User: The target is the putative protein adenylyltransferase MJ0435: MNINEIKRKIIPILLKHGVKRASIFGSYARNEQKETSDIDILVEFGEGKSLLDLVRLKYELEEVLGKEVDVLTYNSIHPLLKDRILNEAVDVL
The starting nanobody is: DVQLVESGGGLVQPGGSLRLSCAASGFTSSIFLMGWFRQAPGKEREFIGAINLDDGEAFYAVSVKGRFTISRDNSKNTLYLQMNSLRPEDTAVYYCAAISDDYYTYRTYFYWGQGTLVTVSS

Modelled complex:
């Protein structure tokens, strides 16, 4: 599954859940993924969203992709990793 | 190229209905979603719903499910938004949008109409 196929599958779900900004990072963004690799996604929600909304988003993304998905918010990136992650990130939304 | 022209906005009383239209032209195969967003004064643009052009299925933001319906007339290349049980909180400028990818850069692009104003007030 290439990154364009992932984007087309996840953009409808991201929109449905009120995500206003999203990127793919990690091994899929670096083109280093293995078949067992998780898909790493950064998201920024619009107003009025909670941790429960993040969990609901994660489960729906996993269902559509058939793979484990790690969902982070931009504010949850560890400061020491922030520049590396943001430099490799591939914009989705 | 890609052009989106909304129509059908206006003033409506609470509990009323409106149907918005979006005439589209210049689509390429890279366009895979066509849908509706809205922006109330002082707020961020909010997704309402869209049709996935790959499979023809409509989907909606969780916040509006059940009151709004999206349909498309492929023979006229026109997207519709049927809004029922309107509330003052639905007052916004409503935008038609198309979403594409670029084969060469993998970038996602949004194309926007100019918007049509819907006012829900007594």
């Amino acid at each position: 599954m290439n990154i364009n196929e992932i984007k087309r599958k996840i953009i409808p779900i991201l929109l449905k859940h009120g995500v206003k900004r999203a990127s793919i990072f990690g091994s899929y963004a670096r083109n280093e993924q293995k078949e067992t690799s998780d898909i790493d996604i950064l998201v920024e929600f619009g107003e009025g969203k909670s941790l429960l909304d993040l969990v609901r988003l994660k489960y729906e993304l996993e269902e559509v992709l058939g793979k484990e998905v790690d969902v982070l918010t931009y504010n949850s990136i560890h400061p020491l990793l922030k520049d590396r992650i943001l430099n490799e990130a591939v914009d989705v939304l | 190229d890609v052009q989106l022209v909304e129509s059908g906005g206006g003033l409506v009383q609470p509990g009323g209905s409106l149907r918005l239209s979006c005439a589209a032209s210049g689509f390429t195969s890279s366009i895979f979603l066509m849908g509706w967003f809205r922006q109330a004064p002082g707020k961020e643009r909010e997704f309402i719903g869209a049709i996935n052009l790959d499979d023809g299925e409509a989907f909606y933001a969780v916040s509006v499910k059940g009151r709004f319906t999206i349909s498309r007339d492929n023979s006229k290349n026109t997207l519709y938004l049927q809004m029922n049980s309107l509330r003052p909180e639905d007052t916004a400028v409503y935008y038609c949008a198309a979403i594409s990818d670029d084969y060469y850069t993998y970038r996602t692009y949004f194309y926007w109409g100019q918007g049509t104003l819907v006012t829900v007030s007594s």
Where do they meet?

Model: All structures and binding outcomes here are computed, not measured. The nanobody covers a helical stretch of the target, where nonpolar Ile11, Pro12 and Leu15 lie between basic Lys7, Arg8 and Lys16. Its CDR3 loop also reaches a target strand at Val92 and Leu93. From here on, residues are the nanobody's unless marked as the target's. Each variant is built on and compared with the running best, initially the starting design.

User: What do p.Leu33Phe, p.Phe59Trp, p.Asp101Val and p.Phe110Asp do together?

Model: Leu33 in CDR1 touches target Pro12, and Phe59 in CDR2 touches target Pro12 and Lys16. In CDR3, Asp101 pairs with target Arg8 and Phe110 rests against target Leu93. The calculation strongly disfavors this variant and finds no reliable pose. Crowding or lost contacts could be responsible, but no single mutation can be blamed.

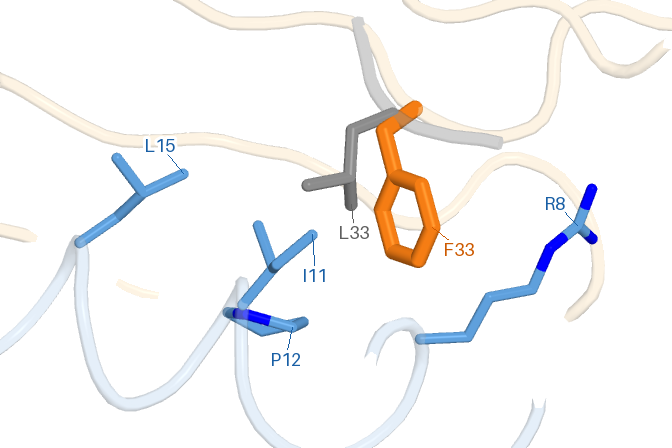
The p.Leu33Phe mutation is overlaid on the earlier pose near target Ile11 and Pro12, with the old side chain gray, the new one orange and target residues blue. Dashes in these pictures mark polar contacts in a single prediction; the description keeps to bonds found in a majority of the models.

User: What about p.Glu57Asp, p.Tyr106Gly, p.Thr108Val and p.Phe110His?

Model: Glu57 in CDR2 has no stable contact. In CDR3, Tyr106 lies against target Ile3 and Asn4, Thr108 hydrogen-bonds to target Lys7 and Val92, and Phe110 meets target Leu93. The variant ranks worse. Gly106 keeps only a backbone bond to target Lys7, Val108 touches target Ile11, and His110 grazes target Leu93. Losing aromatic packing and the threonine hydroxyl probably costs more than valine supplies.

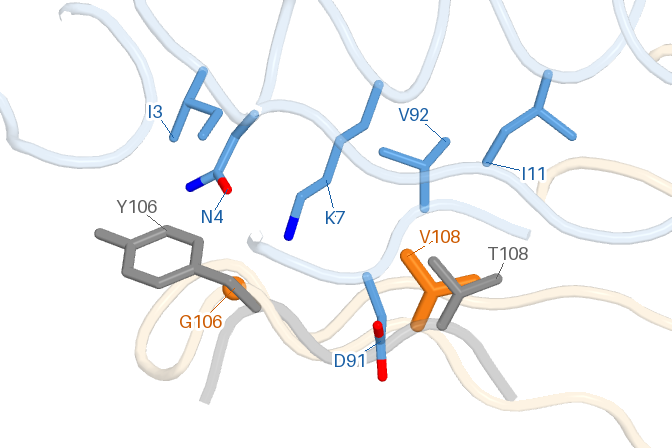
Mutations p.Tyr106Gly and p.Thr108Val appear with target Ile3, Asn4, Lys7, Ile11 and Val92.

User: And p.Asn52Trp, p.Glu57Asp, p.Tyr103Glu and p.Arg107Asn?

Model: Asn52 in CDR2 only brushes target Pro12, as Arg107 in CDR3 does target Lys7. Glu57 and Tyr103 have no lasting partners. The predicted effect is positive, making this the running best. Trp52 lies against target Arg8 and Pro12, and Asn107 hydrogen-bonds to the backbone of target Asp91, while Asp57 and Glu103 remain unengaged. Asp55 gains a salt bridge to target Arg8, although CDR1 loses some contacts. The broad indole and the added strand bond are plausible contributors, but neither is isolated here.

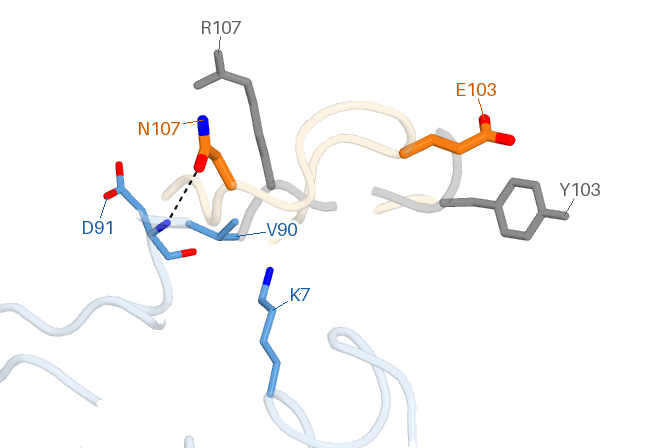
Target Lys7, Val90 and Asp91 are drawn with p.Arg107Asn and p.Tyr103Glu.

User: How does p.Phe59Ile fare?

Model: Phe59 now covers target Pro12 and Leu15. By the model, the variant is much less likely to bind. It has no dependable pose, suggesting that a branched hydrophobic side chain cannot replace the flat ring on this helix.

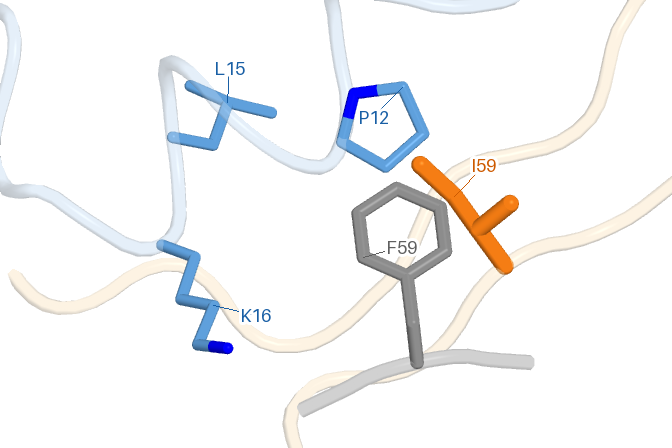
The p.Phe59Ile site is shown beside target Pro12, Leu15 and Lys16.

User: What happens with p.Asp55Arg, p.Phe59Asp, p.Thr105Asp and p.Tyr106Arg?

Model: Asp55 pairs with target Arg8, Phe59 covers target Pro12 and Leu15, Thr105 grazes target Val90, and Tyr106 meets target Ile3 and Asn4. This combination ranks far worse. Asp59 forms a salt bridge with target Lys16 and Arg106 touches target Ile3 and Val90, but Arg55 and Asp105 hold nothing steadily. Asp54 also loses its bridge to target Arg8. The new ion pair probably cannot repay the lost bridges and rings.

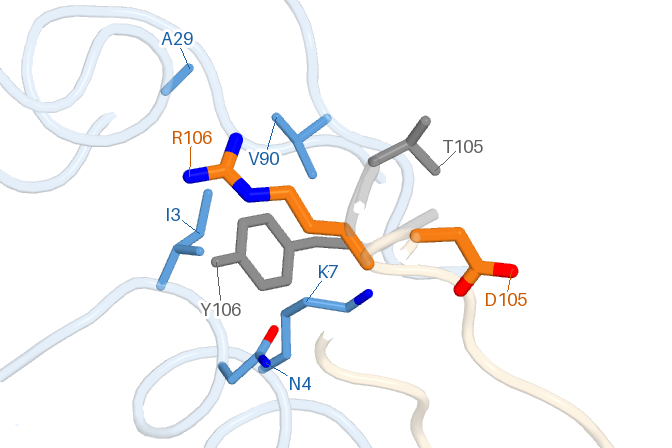
Mutations p.Tyr106Arg and p.Thr105Asp are seen with target Ile3, Asn4, Lys7 and Val90.

User: What of p.Asp55Tyr, p.Asp101Asn, p.Asn107Ser and p.Phe110Leu?

Model: Asp55 bridges to target Arg8, and Asp101 now to target Lys7. Asn107 bonds to target Asp91, and Phe110 touches target Leu93. The predicted effect is strongly negative. Asn101 hydrogen-bonds to target Asn4 and Lys7, but Ser107 merely skims that lysine, and Tyr55 and Leu110 lack stable contacts. Thr108 also loses its backbone pairing with target Asp91, so a loosened hold on the strand may contribute.

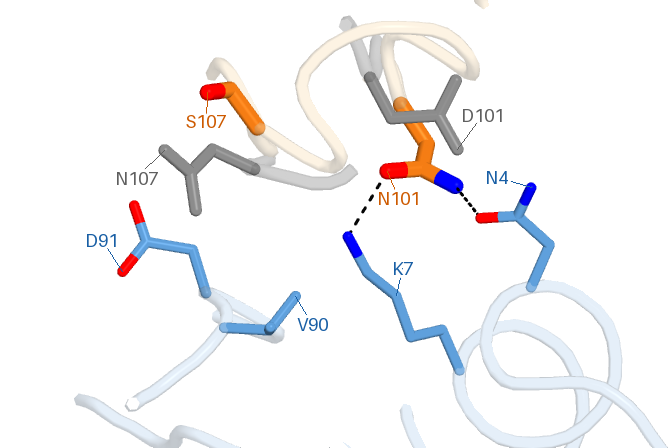
Target Asn4, Lys7, Val90 and Asp91 accompany p.Asp101Asn and p.Asn107Ser.

User: Consider p.Phe32Asn, p.Asp55Ile, p.Thr105Tyr and p.Thr108Asp.

Model: Phe32 in CDR1 sits on target Ile11, Asp55 pairs with target Arg8, and Thr105 brushes target Val90. Thr108 bonds to target Lys7 and the backbone of target Asp91 and Val92. The variant is heavily disfavored by the calculation. No trustworthy pose emerges, perhaps because helix and strand contacts are disturbed at once.

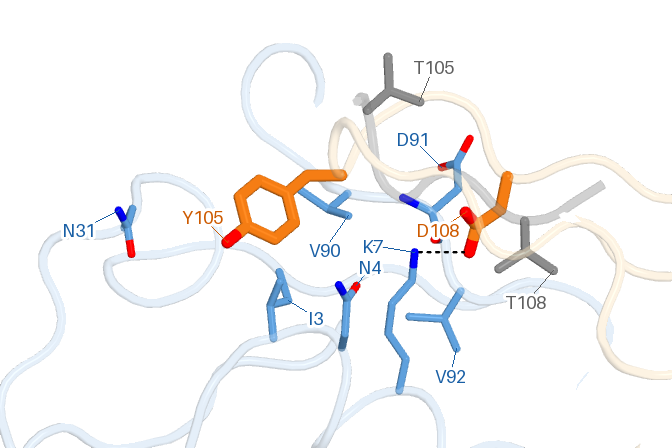
This view shows p.Thr108Asp and p.Thr105Tyr with target Lys7, Val90, Asp91 and Val92.

User: What does p.Leu33Glu do alone?

Model: Leu33 lightly touches target Ile11 and Leu15. The variant ranks far worse and cannot be placed with confidence. Even a lightly contacting position may be too close to this nonpolar patch to accept a charge.

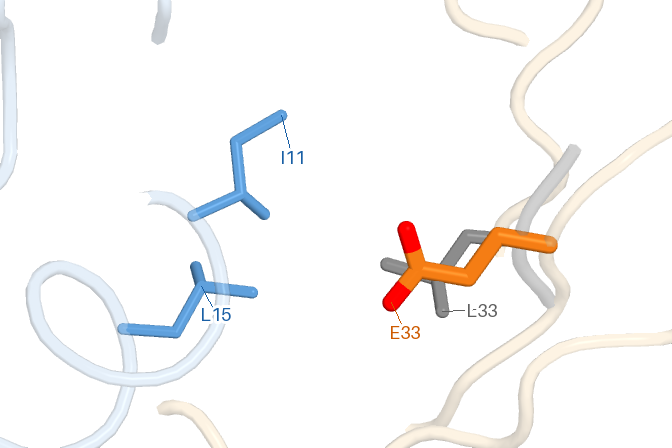
The p.Leu33Glu variant is laid onto the earlier pose beside target Ile11 and Leu15.

User: And p.Asp101Gln?

Model: Asp101 has a salt bridge with target Lys7. The calculation favors the mutation, which joins the running best. Gln101 hydrogen-bonds to target Asn4 and Lys7, and framework Glu44 gains contact with target Gly46. A longer, neutral amide may span these polar partners comfortably. Asn101 reaches the same partners in a variant that ranks far worse, but its companion mutations prevent a clean comparison.

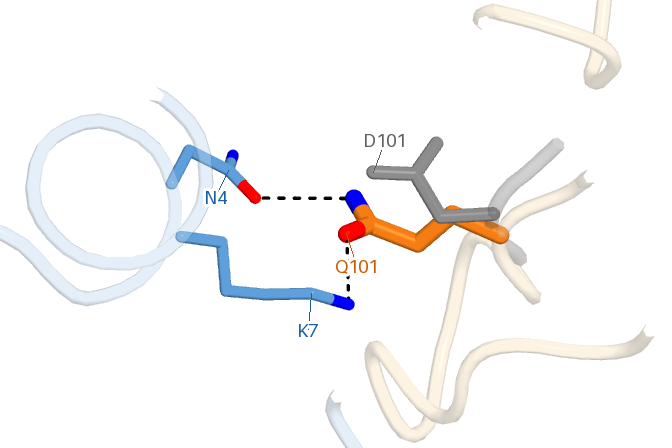
Target Asn4 and Lys7 are shown around p.Asp101Gln.

User: How about p.Phe59Ile, p.Thr105Ser, p.Tyr106Thr and p.Asn107Val?

Model: Phe59 covers target Pro12, Leu15 and Lys16, and Thr105 skims target Val90. Tyr106 rests on target Ile3 and Asn4, while Asn107 bonds to target Asp91. Binding is much less likely by the model, with no reliable pose. Since p.Phe59Ile alone is very damaging, it may suffice to explain this.

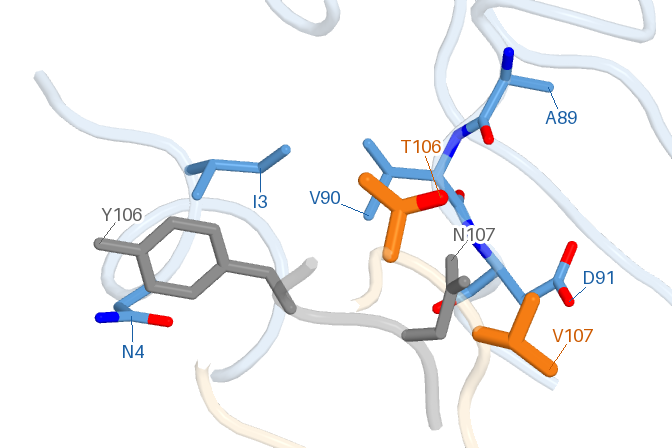
Mutations p.Tyr106Thr and p.Asn107Val are overlaid on the earlier pose near target Ile3, Asn4 and Asp91.

User: What is predicted for p.Ile99Tyr?

Model: Ile99 in CDR3 has no persistent target contact. The variant ranks about the same, so the running best keeps isoleucine. Tyr99 reaches target Leu93, but framework Phe37 loses target Leu15 and Glu44 loses its salt bridge to target Lys20. The gain and losses may cancel.

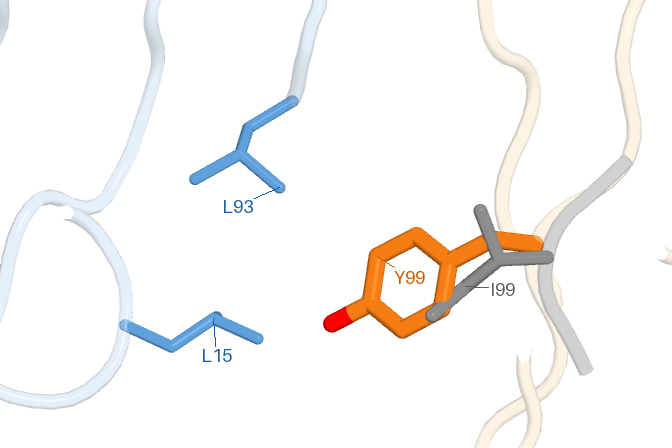
The p.Ile99Tyr site appears with target Leu15 and Leu93.

User: And for p.Ala58Thr?

Model: Ala58 in CDR2 does not steadily touch the target. The predicted effect is negative. Thr58 finds no partner either, while Phe37 loses target Leu15, Glu44 its packing against target Lys20, and Gln101 its bond to target Asn4. An indirect change in loop shape is possible.

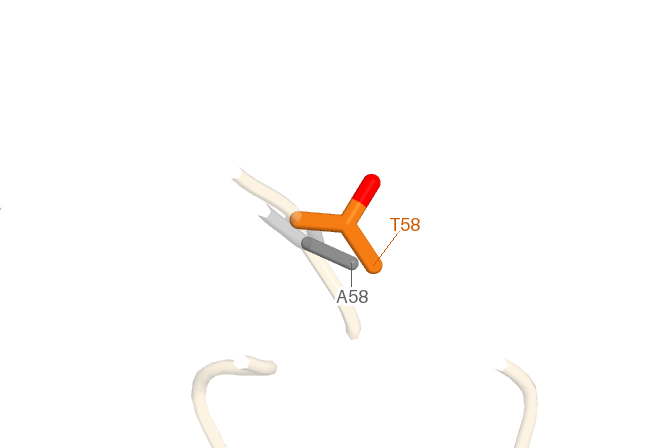
The p.Ala58Thr site has no target residue near enough to draw.

User: What follows from p.Tyr104Glu?

Model: Tyr104 in CDR3 also lacks a regular target partner. The mutation is disfavored by the calculation. Glu104 gains none, and the losses elsewhere include Tyr106 packing against target Ile3 and the Thr108 bond to target Lys7. Tyr104 may help arrange its loop.

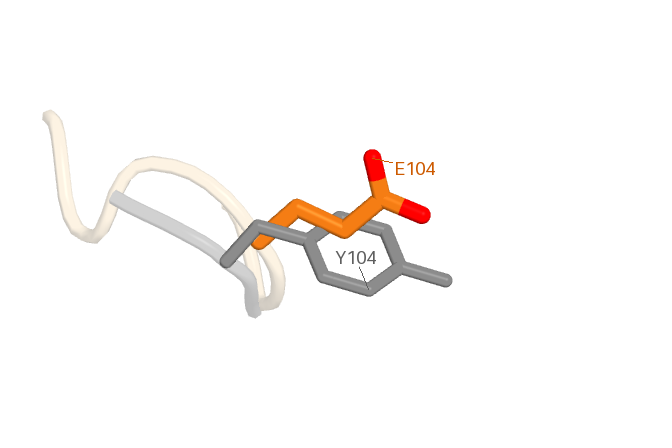
For p.Tyr104Glu, the old binder is laid onto the new pose, with no target residue in drawing range.

User: What about p.Trp52Phe?

Model: Trp52 spans target Arg8, Ile11 and Pro12. With phenylalanine, the design ranks far worse and has no convincing pose. The smaller ring probably lacks the indole's reach, which supports a role for Trp52 in the earlier gain.

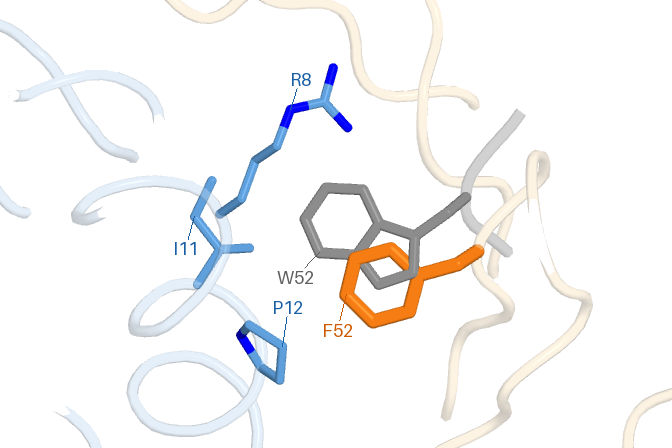
Target Arg8, Ile11 and Pro12 are drawn beside p.Trp52Phe.

User: How do p.Asp54Tyr, p.Asp55Tyr, p.Tyr106Ser and p.Thr108His fare?

Model: Both CDR2 aspartates pair with target Arg8. Tyr106 meets target Ile3 and Asn4, and Thr108 bonds to target Lys7, Asp91 and Val92. The predicted effect is large and negative, and the pose is uncertain. Removing the acids and crowding the strand with histidine could both contribute.

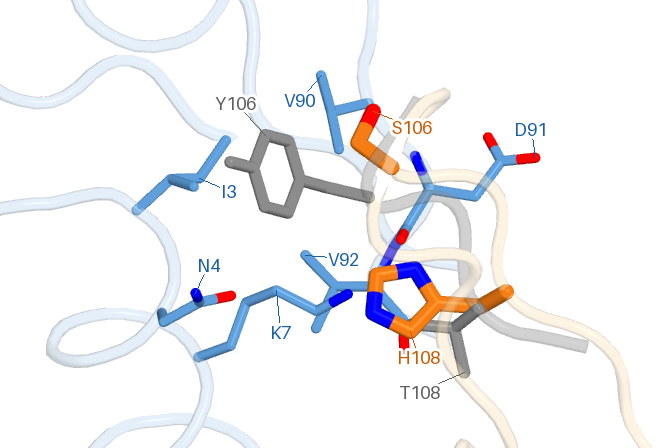
Mutations p.Thr108His and p.Tyr106Ser are placed on the earlier pose with target Ile3, Lys7, Asp91 and Val92.

User: What does p.Phe59Glu do?

Model: Phe59 lies across target Pro12, Leu15 and Lys16. The calculation strongly disfavors glutamate. In a shifted pose, Glu59 touches target Pro12 and Ile13 and bridges to target Lys16, but approaches the like charge of target Glu60. Glu44 also loses contacts. As with aspartate here, a salt bridge seems a poor exchange for the phenyl ring.

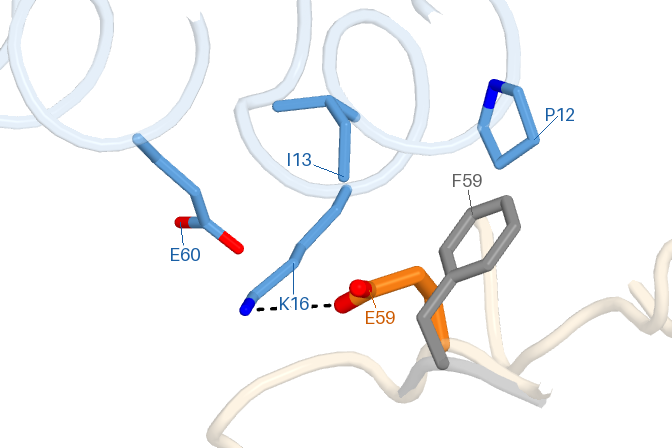
For p.Phe59Glu, the old binder is overlaid on the new pose near target Pro12, Ile13, Lys16 and Glu60.

User: And p.Phe32Leu, p.Leu33Phe, p.Tyr106Val and p.Asn107Arg?

Model: Phe32 contacts target Ile11, and Leu33 brushes target Ile11 and Leu15. Tyr106 lies on target Ile3 and Asn4, and Asn107 bonds to target Asp91. The model rates this variant far less likely to bind. Without a dependable pose, contacts cannot tell us which mutation matters.

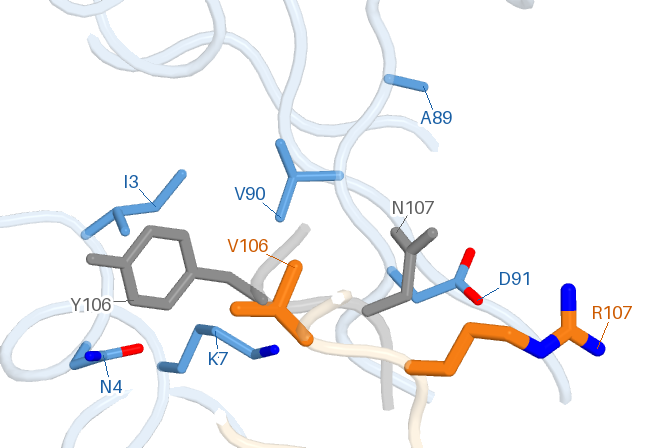
Mutations p.Tyr106Val and p.Asn107Arg are pictured with target Ile3, Asn4, Lys7 and Asp91.

User: What happens with p.Ser30Asn, p.Trp52Lys, p.Gln101Asn and p.Tyr106Gly?

Model: Ser30 in CDR1 now has no stable contact. Trp52 covers target Arg8, Ile11 and Pro12, Gln101 bonds to target Asn4 and Lys7, and Tyr106 meets target Ile3 and Asn4. The variant ranks worse. Asn30 grazes target Arg8, Asn101 rests against that arginine, Lys52 touches only target Pro12, and Gly106 retains the backbone bond to target Lys7. Lost packing and hydrogen bonds probably contribute, though the contacts do not clearly explain why the drop is smaller than for p.Trp52Phe alone.

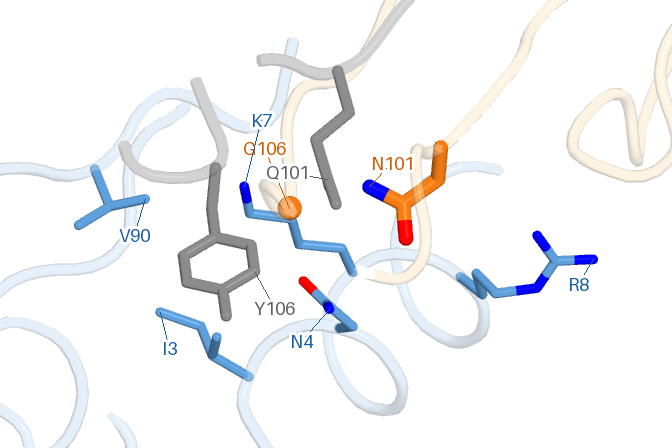
Target Ile3, Asn4, Lys7 and Arg8 are shown with p.Tyr106Gly and p.Gln101Asn.

User: Which design is best overall?

Model: It carries p.Asn52Trp, p.Glu57Asp, p.Asp101Gln, p.Tyr103Glu and p.Arg107Asn, ranks far better than the start, and has a confidently predicted interface.
Its sequence is: DVQLVESGGGLVQPGGSLRLSCAASGFTSSIFLMGWFRQAPGKEREFIGAIWLDDGDAFYAVSVKGRFTISRDNSKNTLYLQMNSLRPEDTAVYYCAAISQDEYTYNTYFYWGQGTLVTVSS

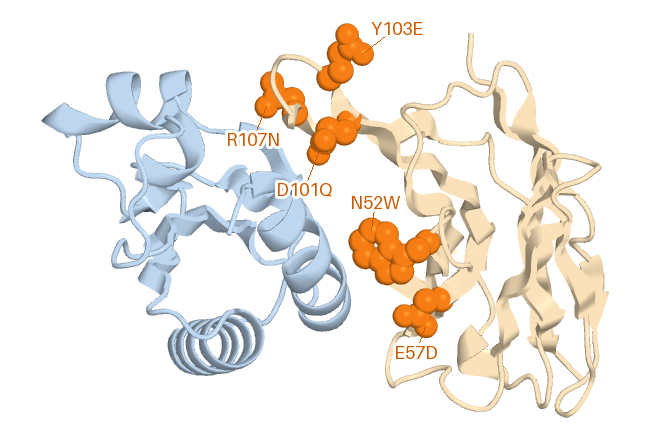
The whole complex shows the target in pale blue and the binder in pale orange, with side chains that differ from the start as orange spheres.

User: What does this target want from a binder?

Model: The predictions favor aromatic cover for target Ile11, Pro12 and Leu15. Single mutations make the clearest case for tryptophan at 52 and phenylalanine at 59, with Phe32, Phe37 and Phe47 completing the patch. Around it, they favor glutamine at 101 for target Asn4 and Lys7, and the best design sets acidic Asp54 and Asp55 against target Arg8, and Glu44 against target Lys20.

In CDR3, small polar Asn107 and Thr108 bond to the target's strand backbone, flanked by the rings of Tyr106 on target Ile3 and Phe110 on target Leu93. Support for these residues and the aspartates comes from combined mutations, so their individual weights are uncertain.

The predictions argue against an acid at 33 or 59, isoleucine at 59, a smaller ring at 52, and trading nonpolar packing for a salt bridge. They also favor keeping Ala58 and Tyr104, although neither steadily touches the target.